Engineer: The target is YpiF from Exiguobacterium, with this sequence: MRFDSQGALRSIAERQYVDTLIVPLAELAFGEDMVRKAESYEVIHAVTAETERQLSGRTMLSPTISYTDVEAGVKLAQDVVAKANSSGFSHVLFIASDVRFKAFDLPVLFVPPLALGSMSSDQAHTMVQNFATQVITELSSRWMAT

The starting design is a 92-residue minibinder: MRIEELVEKARRVIEEGEDIESFSKEEIEVMFRFLSKYGDAEAYLIMYKLLIQLQEKIIKGKATEKDRYLFRRVMREFAENFLFYVKRVEKQ

This is the structural model for those sequences.
């Protein structure tokens, strides 16, 4: 389900089935890093959208959390986990292209920040499908561990 | 190849502007093995396969400007992530 009013209503109505929150986590940068971080955002967006499309019956796709500082991003993400868990989201997974999050206690899956715009349409589609498969595999593993 | 030499080369490329296209196939493979061991192996496998395919195009003179940009973008990320995990492992 997408994070809109209809998706929220359906998530509440089907709370016992919609127990997984997918949270895109993307850096907002200005200046010389802006293009690289926009490319990262495009990958994260495409992958999380495709993941939700395939898992719409059990997952909700959160709005993107944007950060300008990794430690501030971690604090906000940890608050999201706590509040989502309290609301029946037993599973929260952040999708990020920033390896620095691995230094913190956060349920995050790394997705490589590729330049999708420098690929053919077929190549970009294949890469998005490959990464979405990794997210689905990670979620399936987490579901089975509980 | 000695990993300390690769770490210093990666640092010079990332921090001092040495040629990002200067990494050999063997050097990229050493980075991949390290990243696969300490990081998200499936993600780095995808990056590794892409890097090797693009590098072959570059060597054969078949790479477009988009191919070279993509190689440089992904290779930079690969090297930066390699340096991140090296530093993390050294602190353990």
């Amino acid at each position: 389900m997408r994070f809109d009013s209809q998706g929220a209503l359906r998530s509440i109505a089907e709370r016992q089935y919609v127990d997984t929150l997918i949270v895109p986590l993307a850096e907002l940068a200005f200046g010389e890093d802006m293009v690289r971080k926009a490319e990262s955002y495009e990958v994260i967006h495409a992958v999380t959208a495709e993941t939700e499309r395939q898992l719409s019956g059990r997952t909700m796709l959160s709005p993107t959390i944007s950060y300008t500082d990794v430690e501030a991003g971690v604090k906000l993400a940890q608050d999201v986990v706590a509040k989502a868990n309290s609301s029946g989201f037993s599973h929260v997974l952040f999708i990020a292209s920033d390896v620095r999050f691995k230094a913190f206690d956060l349920p995050v899956l790394f997705v490589p920040p590729l330049a999708l715009g420098s690929m053919s349409s077929d190549q970009a589609h294949t890469m998005v499908q490959n990464f979405a498969t990794q997210v689905i595999t990670e979620l399936s593993s987490r579901w089975m561990a509980t | 190849m000695r990993i300390e030499e690769l770490v210093e080369k990666a640092r010079r490329v990332i921090e001092e502007g040495e040629d990002i296209e200067s990494f050999s196939k063997e050097e990229i493979e050493v980075m991949f093995r390290f990243l696969s061991k300490y990081g998200d192996a499936e993600a780095y496998l995808i990056m590794y396969k892409l890097l090797i395919q693009l590098q072959e195009k570059i060597i054969k003179g078949k790479a477009t400007e988009k191919d070279r940009y993509l190689f440089r973008r992904v290779m930079r990320e690969f090297a930066e992530n390699f340096l991140f995990y090296v530093k993390r492992v050294e602190k353990q």

How does it sit on the target?

Analyst: All structures and outcomes here are computed rather than measured, and real binding may differ. The binder mainly uses helices 3 and 4. On helix 3, A43, Y44 and M47 cover target F110 and P112, while I46 meets target M127 and F131. In the preceding loop, D40 forms a salt bridge with target K102.

Helix 4 runs from binder K66, against target S118, to binder N81, F84 and Y85 around target V99. Between them, binder R73 pairs with target E39, and binder E80 with target R36.

Engineer: Up, down, or flat: binding after K66→S and E77→F?

Analyst: Sharply down, in the prediction. On binder helix 4, S66 keeps the contact with target S118, and F77 reaches beyond target P113 to S97 and P112. However, binder R73 loses target P113 and its hydrogen bond to the target R36 backbone, and binder A43 leaves target P112. The ring may crowd this region, though neither replacement is tested alone.

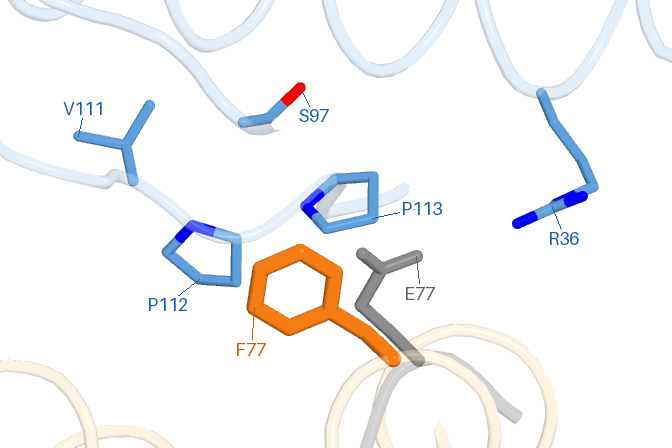
Binder E77→F near target S97, P112 and P113, with the old side chain gray, the new one orange and target residues blue. In every panel, a dashed line is a polar contact in that particular model; only those that persist from model to model count as bonds in the text.

Engineer: Does Y44→G with L50→A favour binding or disfavour it?

Analyst: It strongly disfavours predicted binding. On helix 3, Y44 rests against target F110, and L50 grazes target L114, M119, Q123 and M127. Neither smaller residue holds a contact. Lost hydrophobic cover is a likely cause, and glycine may also loosen the helix.

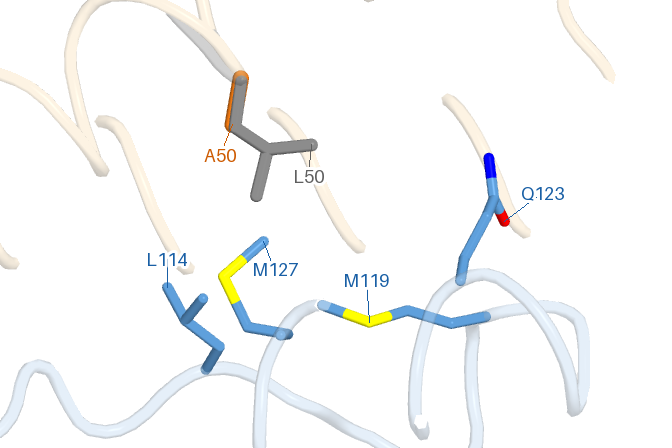
Binder L50→A with target L114, M119, Q123 and M127.

Engineer: Is the variant with I46→S and K66→D worth synthesizing for tighter binding?

Analyst: Yes, likely worth it, as predicted binding improves. Binder S46 gives up target M127, keeps F131 and hydrogen-bonds to N130 and Q134, whose amides suit a hydroxyl. Binder D66 still meets target S118. New hydrogen bonds involving backbone atoms link binder D40 to target F110 and binder A43 to target Q134. Either replacement could be responsible, and both enter the parent sequence, the best design so far.

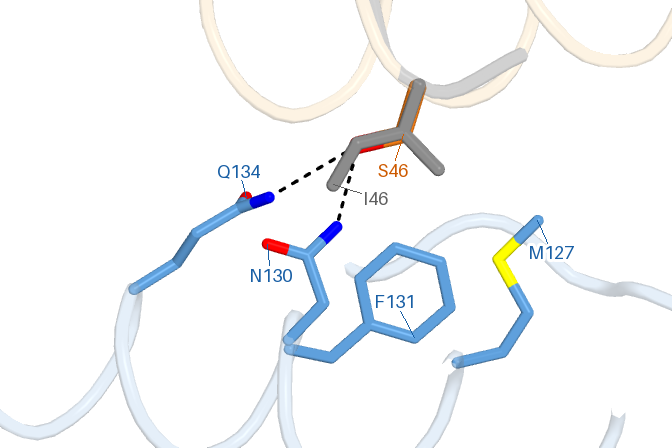
Binder I46→S with target M127, N130, F131 and Q134.

Engineer: What verdict would you give Y44→L with R88→K?

Analyst: Unfavourable; modelled binding goes down. Binder L44 does not keep the tyrosine's hold on target F110. Late in helix 4, K88 only skims target K102 and A103, where arginine hydrogen-bonds to the K102 backbone. Binder S46 also loses its hydrogen bonds to the target. Preserving hydrophobicity and charge seems insufficient when the shapes change.

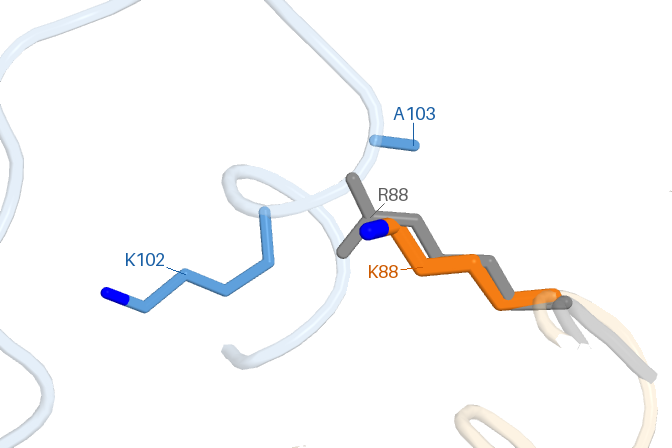
Binder R88→K beside target K102 and A103.

Engineer: Is the variant with N81→W and Y85→Q a stronger binder than the parent sequence?

Analyst: No, it is predicted to be far weaker. Both original helix 4 residues lie against target V99. The variant cannot be placed reliably, so its contacts are unknown. Tryptophan may be too large here, and glutamine may cover the valine less well than a ring.

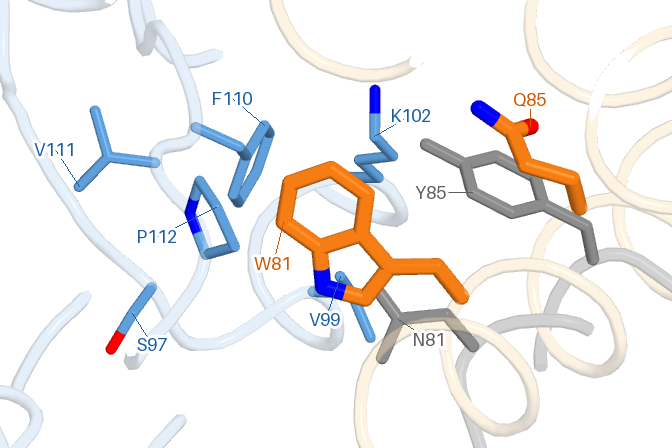
Binder N81→W and Y85→Q near target S97, V99, K102 and F110.

Engineer: Describe the change in predicted affinity from D40→N and R73→M.

Analyst: Predicted affinity falls steeply. In the parent sequence, binder D40 pairs with target K102, while binder R73 pairs with target E39 and hydrogen-bonds to target S40 and the R36 backbone. No dependable arrangement emerges for the variant. Neutral side chains cannot form those salt bridges, which plausibly explains the fall.

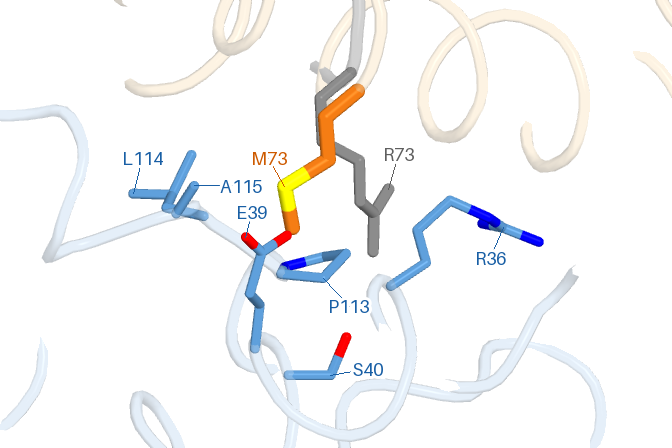
Binder R73→M with target R36, E39, S40 and P113.

Engineer: Is binding up, down, or flat after M47→I and N81→F?

Analyst: Down by a large predicted margin. Binder M47 normally meets target P112, and binder N81 target V99, but the variant's position is uncertain. A branched residue replacing flexible methionine might fit poorly, as might a ring replacing compact asparagine.

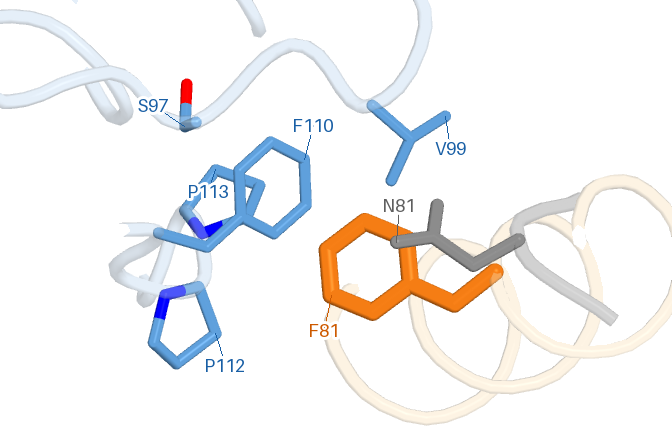
Binder N81→F near target V99, F110 and P112.

Engineer: Do V7→A and E42→F favour binding or disfavour it?

Analyst: Neither, it seems from the prediction. Binder position 7, on helix 1, has no lasting target contact either way. On helix 3, F42 extends the glutamate's contact with target Q134 to N130 and F131, but binder D40, A43 and S46 lose hydrogen bonds. Gains and losses may cancel, and the parent sequence stays.

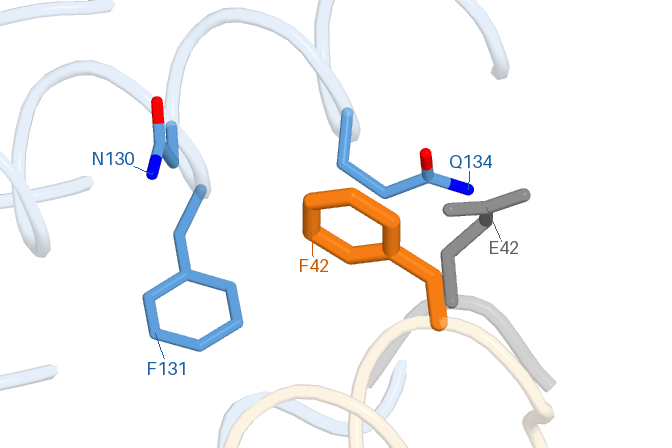
Binder E42→F with target N130, F131 and Q134.

Engineer: Would D66→L with E77→R be worth synthesizing?

Analyst: No, it is expected to bind far worse. In the parent sequence, binder D66 touches target S118 and binder E77 touches target P113. The variant has no trustworthy placement to compare. A long, positive arginine near target R36 could be repelled or crowded, but the leucine may contribute too.

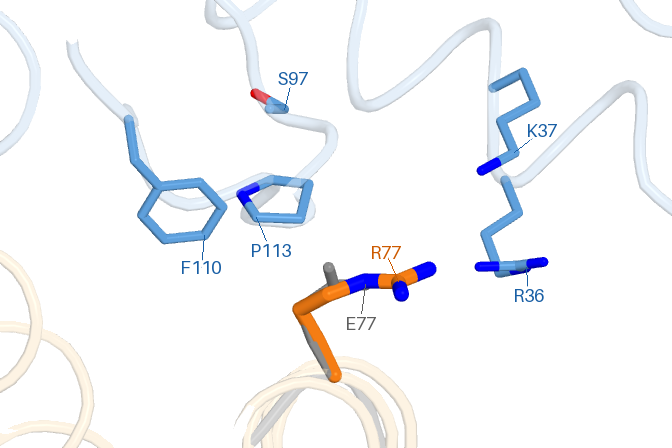
Binder E77→R, with the variant laid onto the parent sequence's pose, near target R36, K37 and P113.

Engineer: What is your verdict on R73→W with N81→Q?

Analyst: Very unfavourable; computed binding drops a long way. Tryptophan cannot reproduce binder R73's salt bridge to target E39, and glutamine lengthens the side chain facing target V99. The modelled complex is too uncertain to show new contacts, though both rounds that remove R73 fare badly, suggesting it matters.

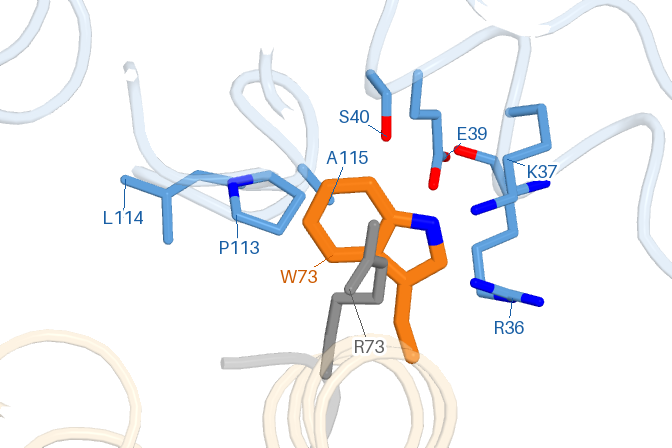
Binder R73→W among target R36, E39, S40 and P113.

Engineer: Do F84→I and R88→Y make a stronger binder than the parent sequence?

Analyst: No, a weaker one, by prediction. Binder F84 spans target V99, R100, K102 and A103, whereas I84 reaches only V99. Binder Y88 leans on target A103 but lacks arginine's hydrogen bond to the target K102 backbone. This end of helix 4 probably grips less well, and binder D40, A43 and S46 also lose hydrogen bonds.

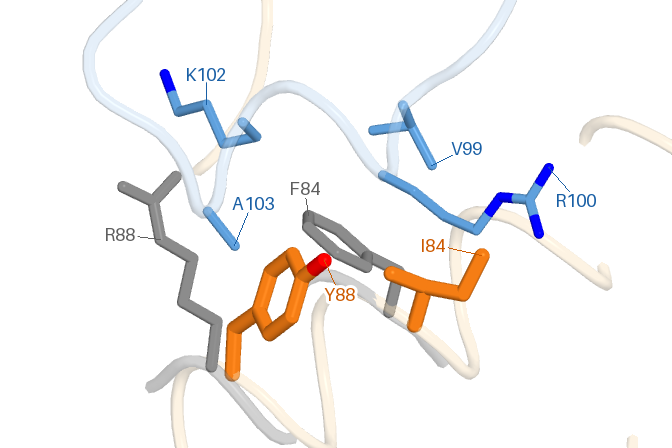
Binder F84→I and R88→Y with target V99, R100, K102 and A103.

Engineer: How does predicted affinity change with E42→F and E77→A?

Analyst: Predicted affinity rises, and both replacements join the parent sequence. Binder F42 again spreads over target N130, F131 and Q134, at the cost of the same hydrogen bonds. Binder A77 keeps the contact with target P113. Since E42→F gives no gain alongside V7→A, the benefit probably comes from A77 or the combination. A small nonpolar group may suit the proline better than a carboxylate does.

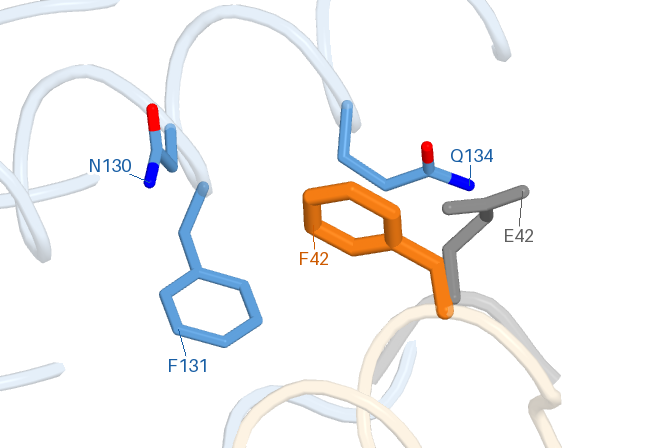
Binder E42→F beside target N130, F131 and Q134.

Engineer: Up, down, or flat: binding after V7→A and F32→Y?

Analyst: Flat, as modelled, so neither is kept. These binder positions, on helices 1 and 2, make no persistent target contact before or after, which probably explains the indifference.

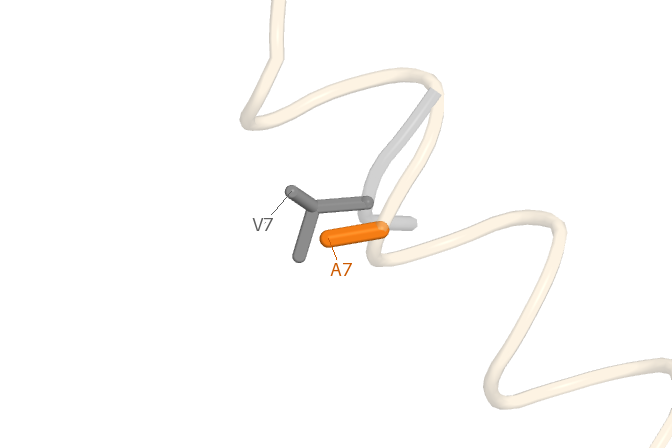
Binder V7→A, with no target residue close enough to draw.

Engineer: Does S46→V with M75→L favour or disfavour binding?

Analyst: Neither, the prediction suggests, and the parent sequence stands. Binder S46 now simply touches target F131, without its earlier hydrogen bonds, so its hydroxyl may be dispensable. Valine adds target M127 to no evident benefit. Binder position 75, on helix 4, stays out of the interface.

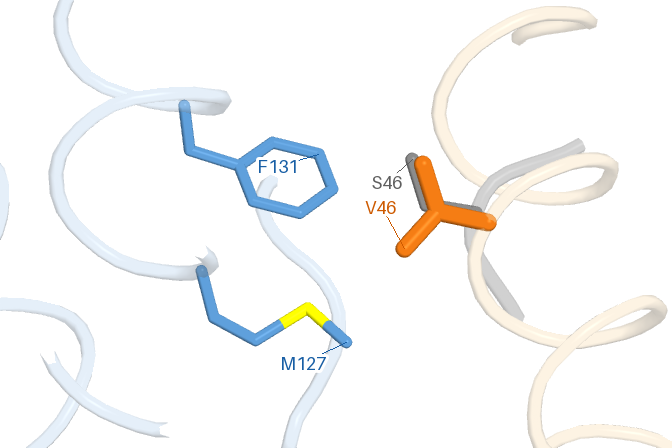
Binder S46→V with target M127 and F131.

Engineer: Is D66→E with F84→Y worth making for tighter binding?

Analyst: No, it is predicted to bind worse. Binder E66 only brushes target S118, which aspartate rests against. Binder Y84 keeps target V99 and R100 but loses K102 and A103. Although both replacements are conservative, the extra length or the hydroxyl may spoil a close fit.

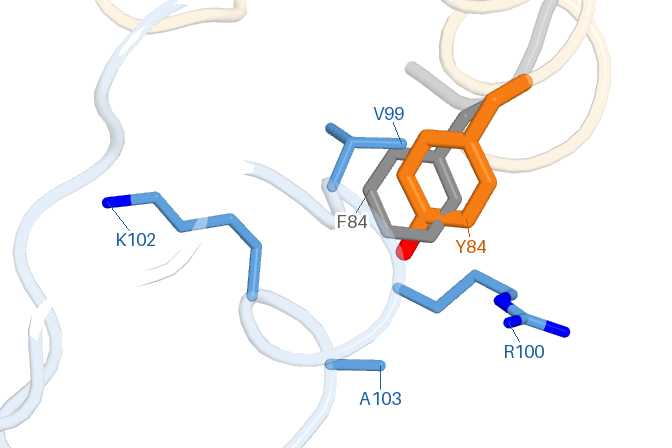
Binder F84→Y with target V99, R100, K102 and A103.

Engineer: What verdict do R11→K and A79→L get?

Analyst: Neutral; expected binding is flat, and neither is carried forward. Binder position 11 on helix 1 and position 79 on helix 4 hold no target contact in either form. Even an interface helix appears to have tolerant positions.

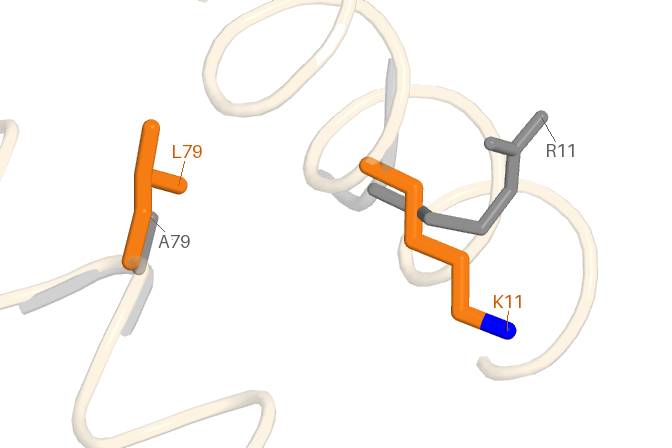
Binder R11→K and A79→L, with no target residue near enough to show.

Engineer: Is the variant with N81→S and E90→A stronger than the parent sequence?

Analyst: No, it is predicted to be about equivalent, so it is not adopted. Binder S81 trades asparagine's packing against target V99 for glancing contact with V99 and F110, and binder position 90 stays clear of the target. Binder E80 also loses its salt bridge to target R36, without apparent cost. Position 81 seems to tolerate shrinking.

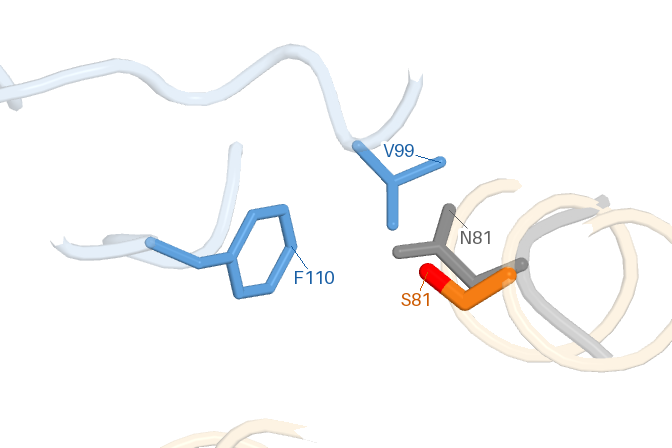
Binder N81→S near target V99 and F110.

Engineer: Describe the change in predicted affinity from A43→V and S46→M.

Analyst: Predicted affinity falls. On helix 3, V43 keeps target F110 and P112 and adds F131, which binder M46 touches just as serine does. Meanwhile, binder D40 no longer rests on target F110. The added bulk may shift the neighbouring loop, though the contacts explain this only partly.

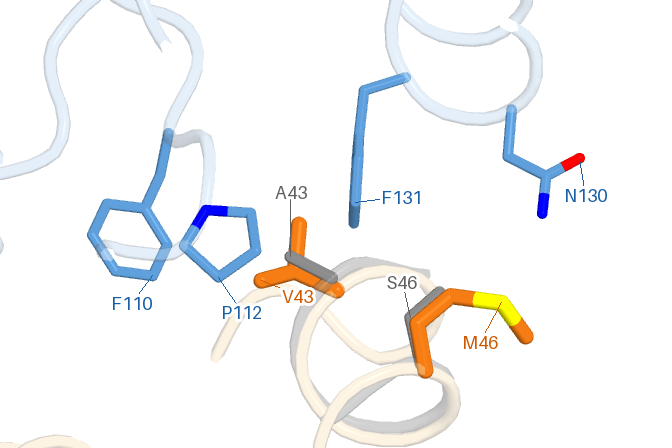
Binder A43→V and S46→M with target F110, P112, N130 and F131.

Engineer: Is binding up, down, or flat after D66→Y and E80→L?

Analyst: Far down, in the prediction. Binder D66 ordinarily meets target S118, and binder E80 pairs with target R36, but this variant has no reliable placement. That salt bridge disappears harmlessly in the N81→S round, so its loss alone seems an incomplete explanation. A bulky tyrosine, or leucine in charged surroundings, may be the trouble.

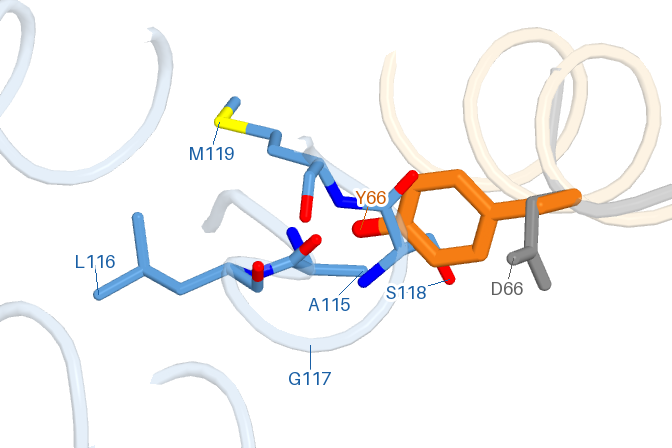
Binder D66→Y, with the variant laid onto the parent sequence's pose, near target A115, S118 and M119.

Engineer: Which design comes out best overall?

Analyst: The one carrying E42→F, I46→S, K66→D and E77→A. It is predicted to bind better than the start, with a confidently modelled interface. Its sequence is: MRIEELVEKARRVIEEGEDIESFSKEEIEVMFRFLSKYGDAFAYLSMYKLLIQLQEKIIKGKATEDDRYLFRRVMRAFAENFLFYVKRVEKQ

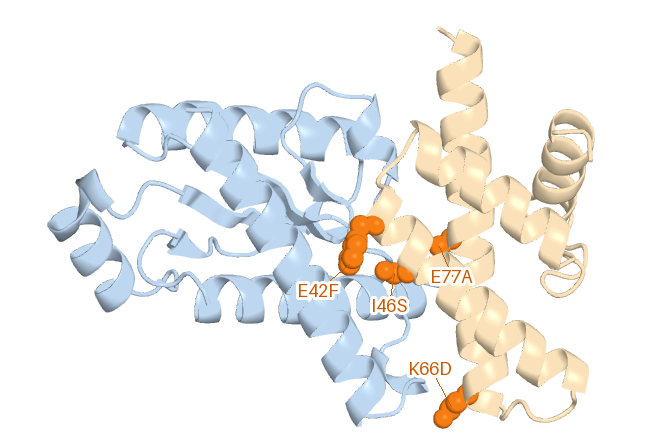
The whole final complex, with the target pale blue, the binder pale orange and side chains that differ from the start as orange spheres.

Engineer: What does this target want from a binder?

Analyst: The predictions favour close nonpolar packing supported by well-placed charges, although paired replacements make each position's role an inference. The charges to keep are binder D40 opposite target K102 and binder R73 opposite target E39, along with binder R88 for its hydrogen bond to the target K102 backbone. For packing, they favour binder Y44 on target F110, binder M47 on target P112, binder L50 by target M127, and binder F84 across target V99, R100, K102 and A103.

Elsewhere, compact binder residues do best: alanine at 43 and 77 against the target's prolines, serine or valine at 46, aspartate at 66, and asparagine or serine at 81. Binder F42 fits against target N130, F131 and Q134, though its benefit appears only together with A77.

The predictions argue against bulky residues at binder 66, 77 and 81, enlarging 43 and 46 together, neutralizing D40 and R73, and changing the rings at 44 and 84. The replacements tried away from the interface bring no evident gain.